Side-chain chemistry at the interface of a minibinder and an Enterobacterales toxin

The helical surface of this Enterobacterales toxin mixes methionine, isoleucine and leucine with charged and hydrogen-bonding groups. A binder must cover the hydrophobic side chains while offering partners to any polar groups it shields from water. The candidate here is a helical minibinder of 94 residues. All structures and binding outcomes below are computed, with no measurements behind them.

Target sequence: MNKMTIIRFQLLVHQLLQVHYGITLSDTGLSDDAEVSRMIELGISPVSVVNRLVDKYHLDKLNASCYLPASPYVSDSDALLAQAQLSGAINPDVMPDNP

Starting binder sequence: SVAAGMRDASNLFRRLVPAQREELDALAERLRASPRDNDEKLRRIEEAREIVDRRSRRARELVARGDREALEEFGDLALSLANDIMGIIAELSQ

The predicted pose of the binder on its target:
Amino acid sequence: MNKMTIIRFQLLVHQLLQVHYGITLSDTGLSDDAEVSRMIELGISPVSVVNRLVDKYHLDKLNASCYLPASPYVSDSDALLAQAQLSGAINPDVMPDNP
Amino acid sequence: SVAAGMRDASNLFRRLVPAQREELDALAERLRASPRDNDEKLRRIEEAREIVDRRSRRARELVARGDREALEEFGDLALSLANDIMGIIAELSQ
Repeated sequence: MNKMTIIRFQLLVHQLLQVHYGITLSDTGLSDDAEVSRMIELGISPVSVVNRLVDKYHLDKLNASCYLPASPYVSDSDALLAQAQLSGAINPDVMPDNP
Repeated sequence: SVAAGMRDASNLFRRLVPAQREELDALAERLRASPRDNDEKLRRIEEAREIVDRRSRRARELVARGDREALEEFGDLALSLANDIMGIIAELSQ
């Protein structure tokens, strides 16, 4: 499995979890590359992974920016928006690895 | 928490950048080995490396801020970088 494919999957899941639920990838156990690789090989999407976590942990959406009744789940549209978002960053540097 | 979220995003970013450099290096090597004239594509790869370097510097700034807005901006930065470089590699691999 290509490393970039695994990391991109993890980043999308992270973004969906952070934006919609305020939780971290570490809270879920999806920091494990082997587990993520198996999910990708099985055809499980980032949206599906997040929605399984919603059911497993009974997650409630953050409601700070929207006052509408909403499904507890994320949608394909949420994933597309997350993928299309730009940070506006100009010149980020590489952060050191932890030994 | 914001600190825990930033830590996870930072760990993913620290893995992303070397993976991207590895892929760009591999593509550049394939293009140099080709009998075709790939000078423009090789120039595009150098531009992609500059994007990676610039976004890496911004990521450091966001970690130093450490607030919720920085966490959200960092997540957006990392995901956009992953998508942008993946797109450039796919385009130049044709």

The binder meets the target through helices 1 and 3. Each trial makes one or two substitutions in the parent, the best design so far, and is compared with it.

The first trial makes D8E in helix 1, where the aspartate hydrogen-bonds to target T24 and S26 and to the backbone of L25 and S26. In silico, affinity is on par with the parent, which is retained. The pose shifts, and glutamate keeps the backbone bonds but otherwise only packs against target H14, T24, L25 and S26. Either carboxylate seems able to serve this backbone.

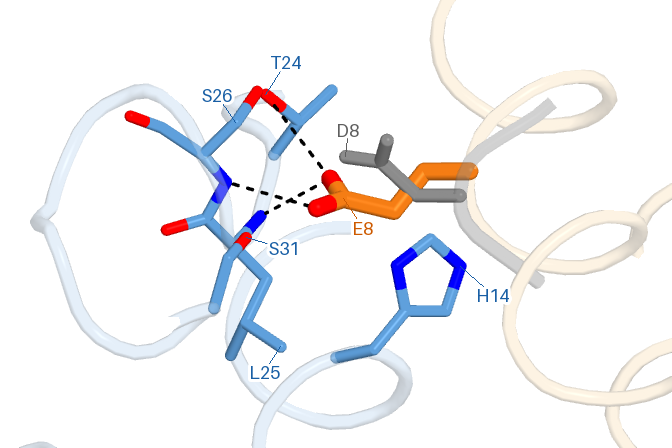
D8E beside target H14, T24, L25 and S26, with the old side chain gray, the new one orange and target residues blue. Only one of the repeated predictions is pictured each time, with dashes for its possible hydrogen bonds; the text goes by what most predictions agree on, which may be fewer bonds.

The next trial combines R15Q and M86V. Binder R15 lies against target I7, hydrogen-bonds to Q10 and forms a salt bridge with D33, while binder M86 covers target M4 and R8. In this binder, the pair sharply reduces predicted binding. No reliable pose emerges. Losing the charge or shortening the hydrophobic side chain could each be responsible.

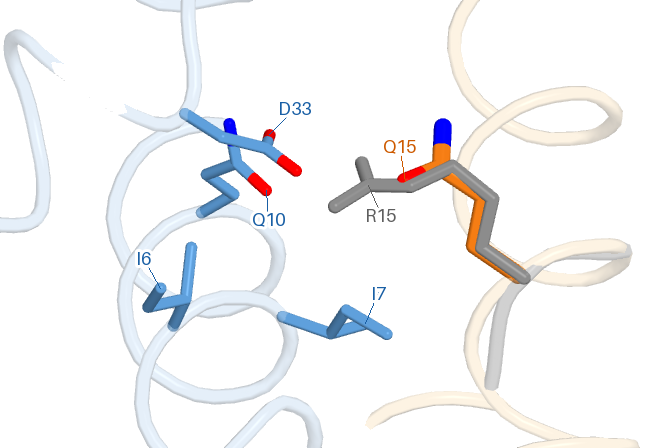
R15Q, overlaid on the parent's pose, near target I7, Q10 and D33.

L79F alters a helix 3 leucine that rests on target L12 and Q83. The prediction is that it renders the binder far less potent. The variant cannot be placed with confidence, but a rigid aromatic ring plausibly fits poorly where leucine sits.

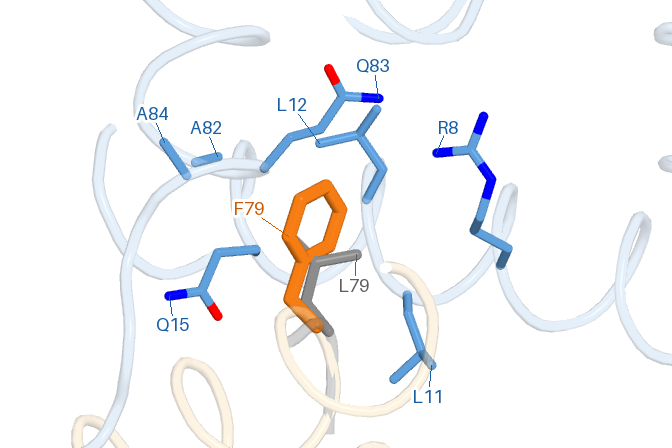
L79F, overlaid on the parent's pose, among target L11, L12 and Q83.

S56D changes a helix 2 serine with no stable target contact. Predicted affinity goes down, and the binding mode becomes uncertain. The contacts do not explain this, although aspartate's low helix propensity might disturb the fold.

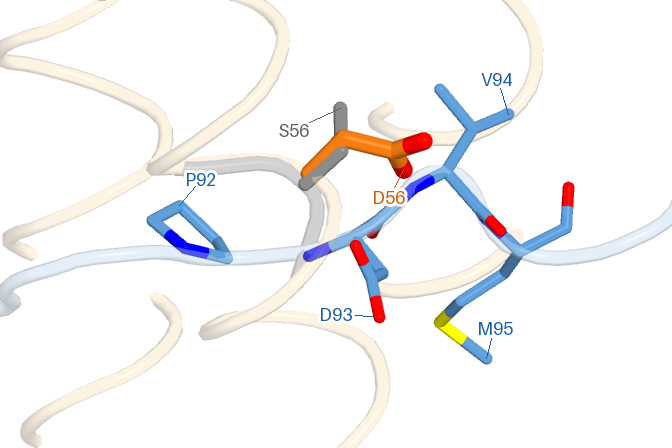
S56D, overlaid on the parent's pose, with target P92, D93, V94 and M95.

E72R reverses the charge of a helix 3 residue that only grazes target Q15 and Q18. With E72R, the binder is predicted to grip the target far better, and the variant becomes the parent. The pose shifts, and the backbone of R72 hydrogen-bonds to target Q15. Since that bond does not use the side chain, arginine may act indirectly, by changing how the helix is seated.

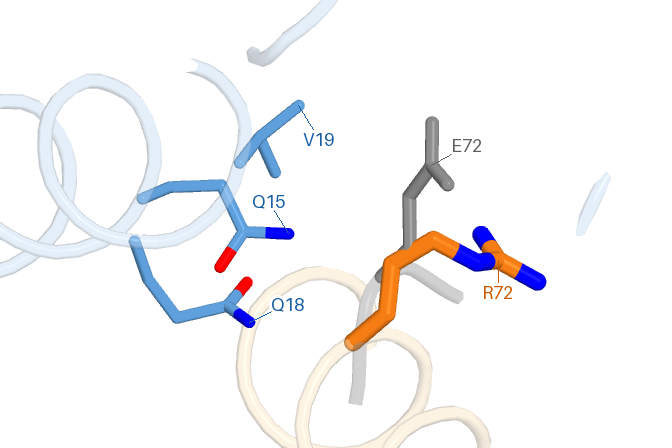
E72R beside target Q15, Q18 and V19.

A9L and R72S come next, changing an alanine that touches target H14 and the arginine whose backbone bonds to target Q15. Once both are made, the modelled interaction is weakened. Binder L9 still touches H14, but S72 has no lasting contact, and binder L79 trades target Q83 for L86. Disengagement at position 72 is a plausible cause, though the larger residue at position 9 may contribute.

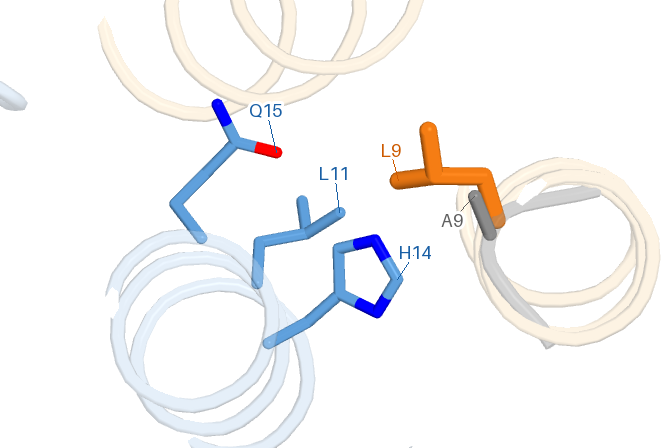
A9L beside target L11, H14 and Q15.

D8K with D76T replaces two aspartates, the first bonded to the target's T24–S26 segment and the second, in helix 3, to target Q15. In silico, affinity declines steeply relative to the parent, and no dependable pose remains. Lysine cannot accept hydrogen bonds as a carboxylate does, which may matter, but its effect is not separated from threonine's.

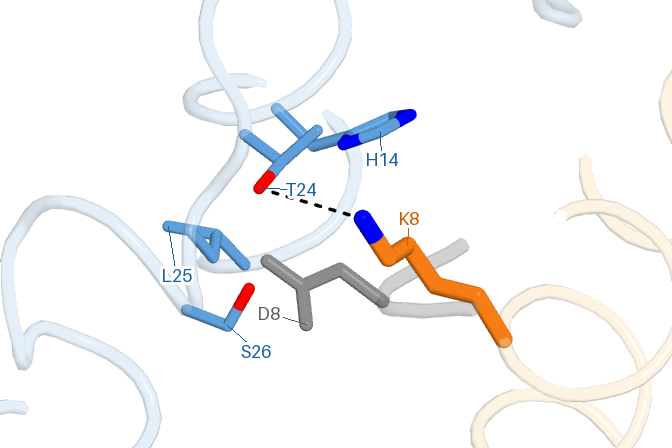
D8K near target H14, T24, L25 and S26.

D8H with D76M changes the same two hydrogen-bonding aspartates. In this binder, the combination greatly reduces computed binding. The complex is again poorly defined. Both pairs remove the acid at position 8, which suggests a role for it without excluding effects at position 76.

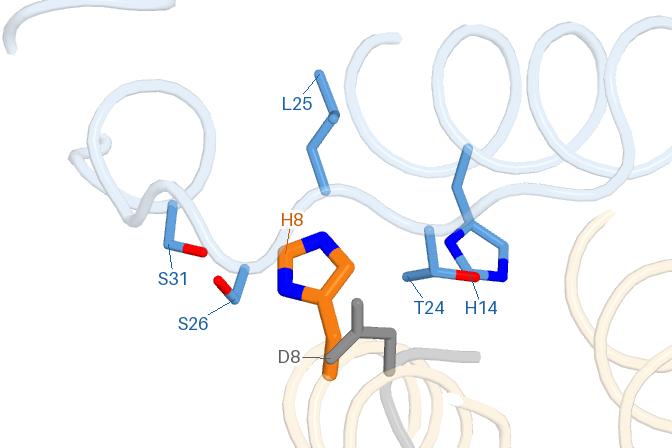
D8H near target H14, T24, L25 and S26.

N83K replaces a helix 3 asparagine that hydrogen-bonds to target R8. It is expected to leave the binder much less potent than the parent. There is no trustworthy pose to inspect, but a positive charge beside the target's arginine would likely exchange a hydrogen bond for repulsion.

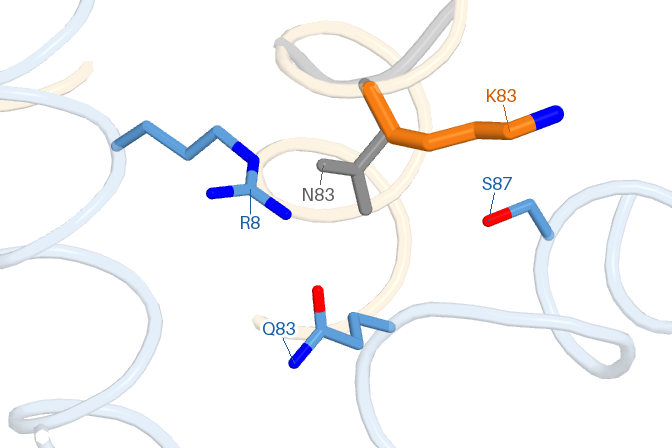
N83K, overlaid on the parent's pose, near target R8, Q83 and S87.

E23M and N83E are tried together. Binder E23, in helix 1, hydrogen-bonds to target N2 and lies against M4, while binder N83 bonds to target R8. Predicted affinity falls sharply, leaving the pose unresolved. Glutamate might in principle pair with R8, yet both variants with a longer, charged residue at position 83 fare badly. A compact neutral amide may suit the site, although losing E23 could also explain this result.

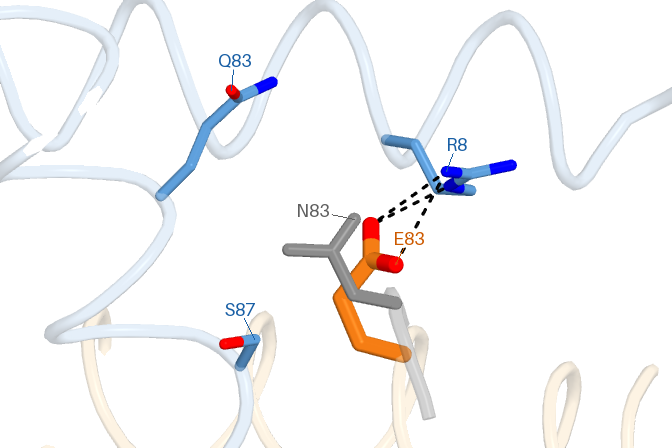
N83E near target R8, Q83 and S87.

D8E with D76A returns to the aspartates that bond to target T24–S26 and Q15. With these substitutions, the binder is modelled to grip the target better, and both are carried forward. E8 keeps the bonds to the target backbone and hydrogen-bonds to target H14 and S26, while binder L12 gains contact with H14. A76 gives up the Q15 bond and touches target L86, and binder L79 loses target Q83. Glutamate's reach and alanine's small, helix-favoring side chain may both help. D8E alone was neutral in a different parent, so neither can take sole credit.

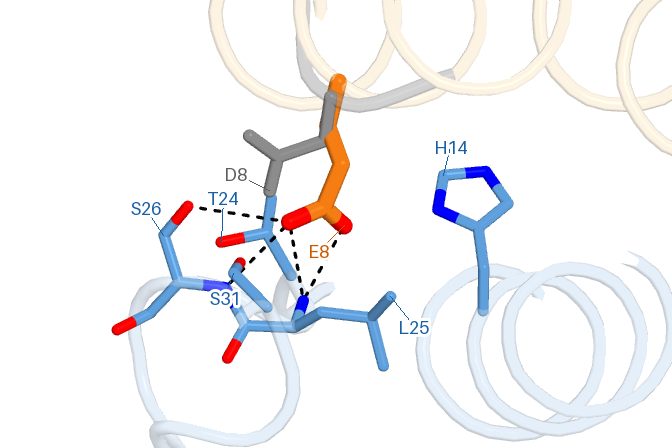
D8E with target H14, T24, L25, S26 and S31.

Q20A and I51M alter a helix 1 glutamine resting on target M4 and a helix 2 isoleucine with no persistent target contact. Once they are made, the predicted interaction is strengthened, giving a new parent. A20 still touches M4, and M51 stays off the interface, while binder I85 and M86 gain contacts with target M4 and T5, respectively. The helices may settle more closely around M4, through either substitution or both.

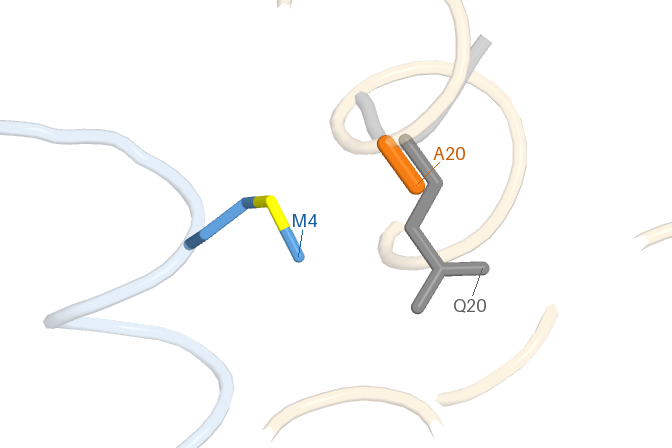
Q20A beside target M4.

V52I adds one carbon to another helix 2 residue that does not engage the target. In silico, affinity improves over the parent, and the substitution is kept. I52 makes no steady target contact either, and binder E8 loses one hydrogen bond to target S26, so the contacts do not explain the gain. Better packing within the binder is one possibility.

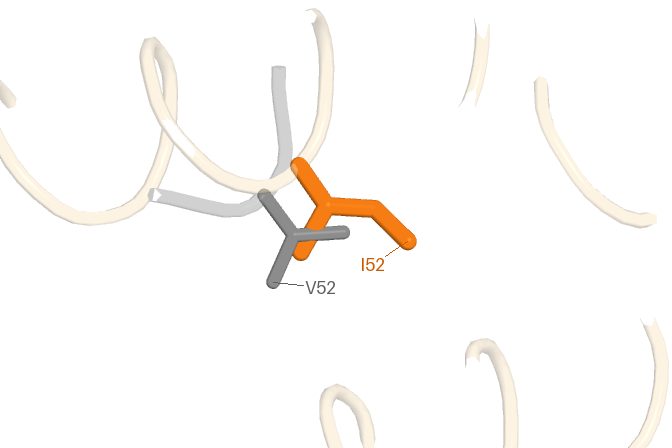
V52I, with no target residue close enough to be drawn.

E8F replaces the glutamate that hydrogen-bonds to target H14 and the backbone of L25 and S26. In this binder, it reduces predicted binding. The ring lies against target H14, T24 and S26 but forms none of those bonds, and binder L12 loses contact with H14. Packing alone apparently cannot replace the carboxylate.

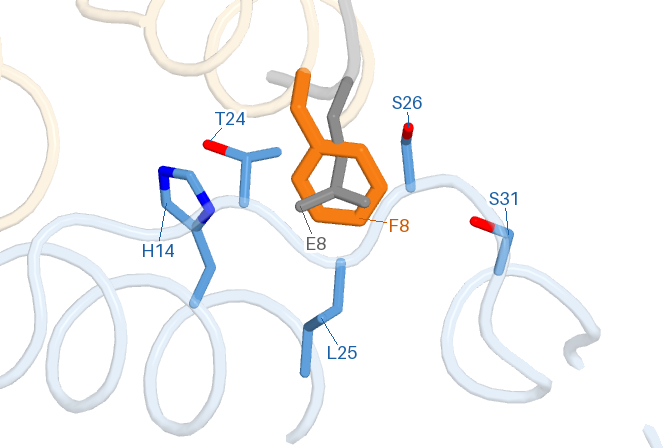
E8F beside target H14, T24, L25 and S26.

A9R and L79S change the alanine against target H14 and the leucine now nestled among target L11, L12, A82 and Q83. Together they are predicted to render the binder far less potent. In a shifted pose, R9 hydrogen-bonds to target H14 and Q15, and S79 to the backbone of target L86, while binder E8 loses its bonds to target H14 and the L25 backbone. The new polar contacts seem not to repay the lost hydrophobic packing and the disturbance around H14, though the two substitutions cannot be weighed separately.

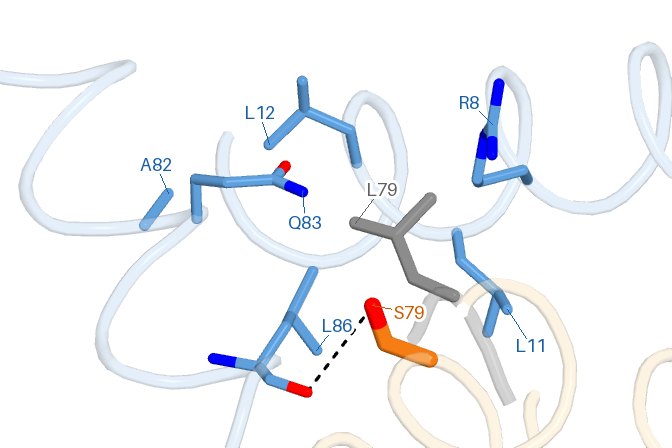
L79S among target L11, L12, A82, Q83 and L86.

I89Y enlarges a helix 3 residue that by now only brushes target M4. Computed affinity is essentially flat, and the parent stands. Tyrosine finds no stable partner on the target. Binder L16 and A19 gain contact with target M4, while binder A9 loses target H14. Position 89 appears peripheral.

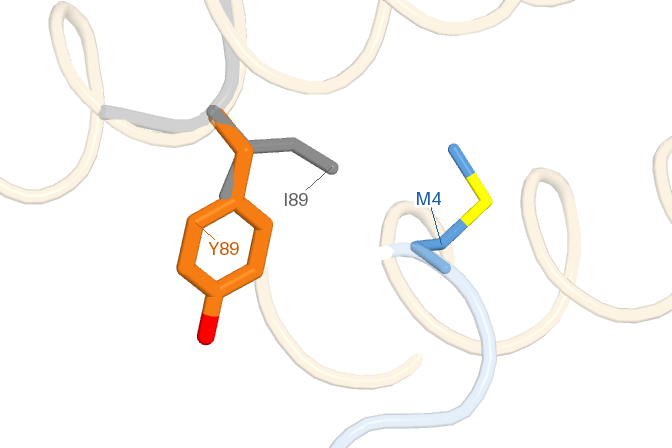
I89Y near target M4.

R72P replaces the arginine that bonds through its backbone to target Q15 and now also leans on V19. With R72P, the binder is expected to grip the target less well. Proline keeps the backbone bond but not the V19 contact. Binder E8 loses its bond to target H14, binder A9 its contact with H14, and binder L79 its contact with target A82. The backbone bond alone therefore seems insufficient to explain arginine's advantage, and proline may also distort the helix.

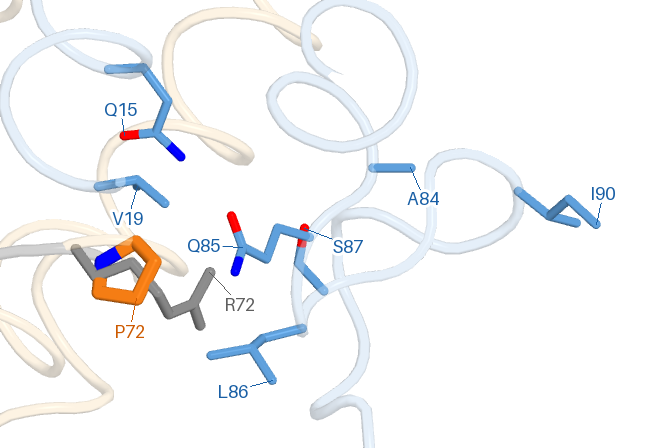
R72P near target Q15 and V19.

The best design overall carries D8E, Q20A, I51M, V52I, E72R and D76A. It is predicted to bind far better than the starting design, and its interface is modelled with confidence.

Final binder sequence: SVAAGMREASNLFRRLVPAAREELDALAERLRASPRDNDEKLRRIEEAREMIDRRSRRARELVARGDREALREFGALALSLANDIMGIIAELSQ

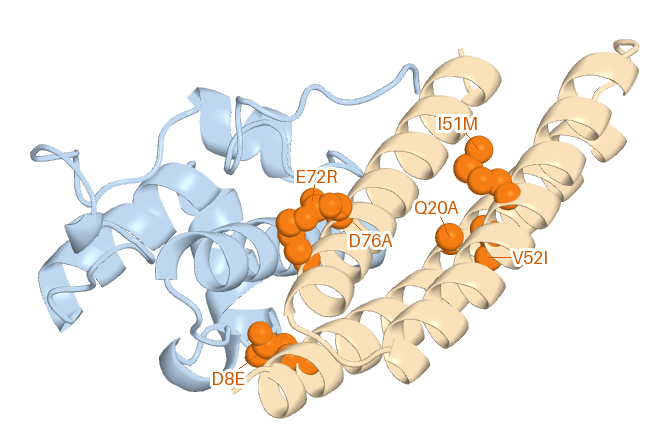
The final complex, with the target pale blue, the binder pale orange and side chains that differ from the start as orange spheres.

The predictions favor a hydrophobic center bordered by specific polar contacts. Binder L12, L16, A78 and L79 cover target I7, L11 and L12, while binder A20, I85 and M86 gather around target M4. At position 79, leucine is preferred to phenylalanine and probably to serine. Position 8 favors an acid that can bond to the backbone of target L25 and S26, position 72 favors arginine beside target Q15 and V19, and position 83 favors asparagine opposite target R8. The best model also retains binder R15, E22 and E23 against target D33, K3 and N2, respectively, although none was tested alone.

Alanine is accommodated at positions 20 and 76, and helix 2 matters despite lying off the interface, with isoleucine favored over valine at position 52. The predictions argue against phenylalanine at 8 or 79, aspartate at 56, glutamate or proline at 72 and lysine at 83. On the weaker evidence of paired substitutions, they also discourage lysine or histidine at 8, bulky residues at 9, serine at 72, glutamate at 83, and giving up binder R15, E23 or M86.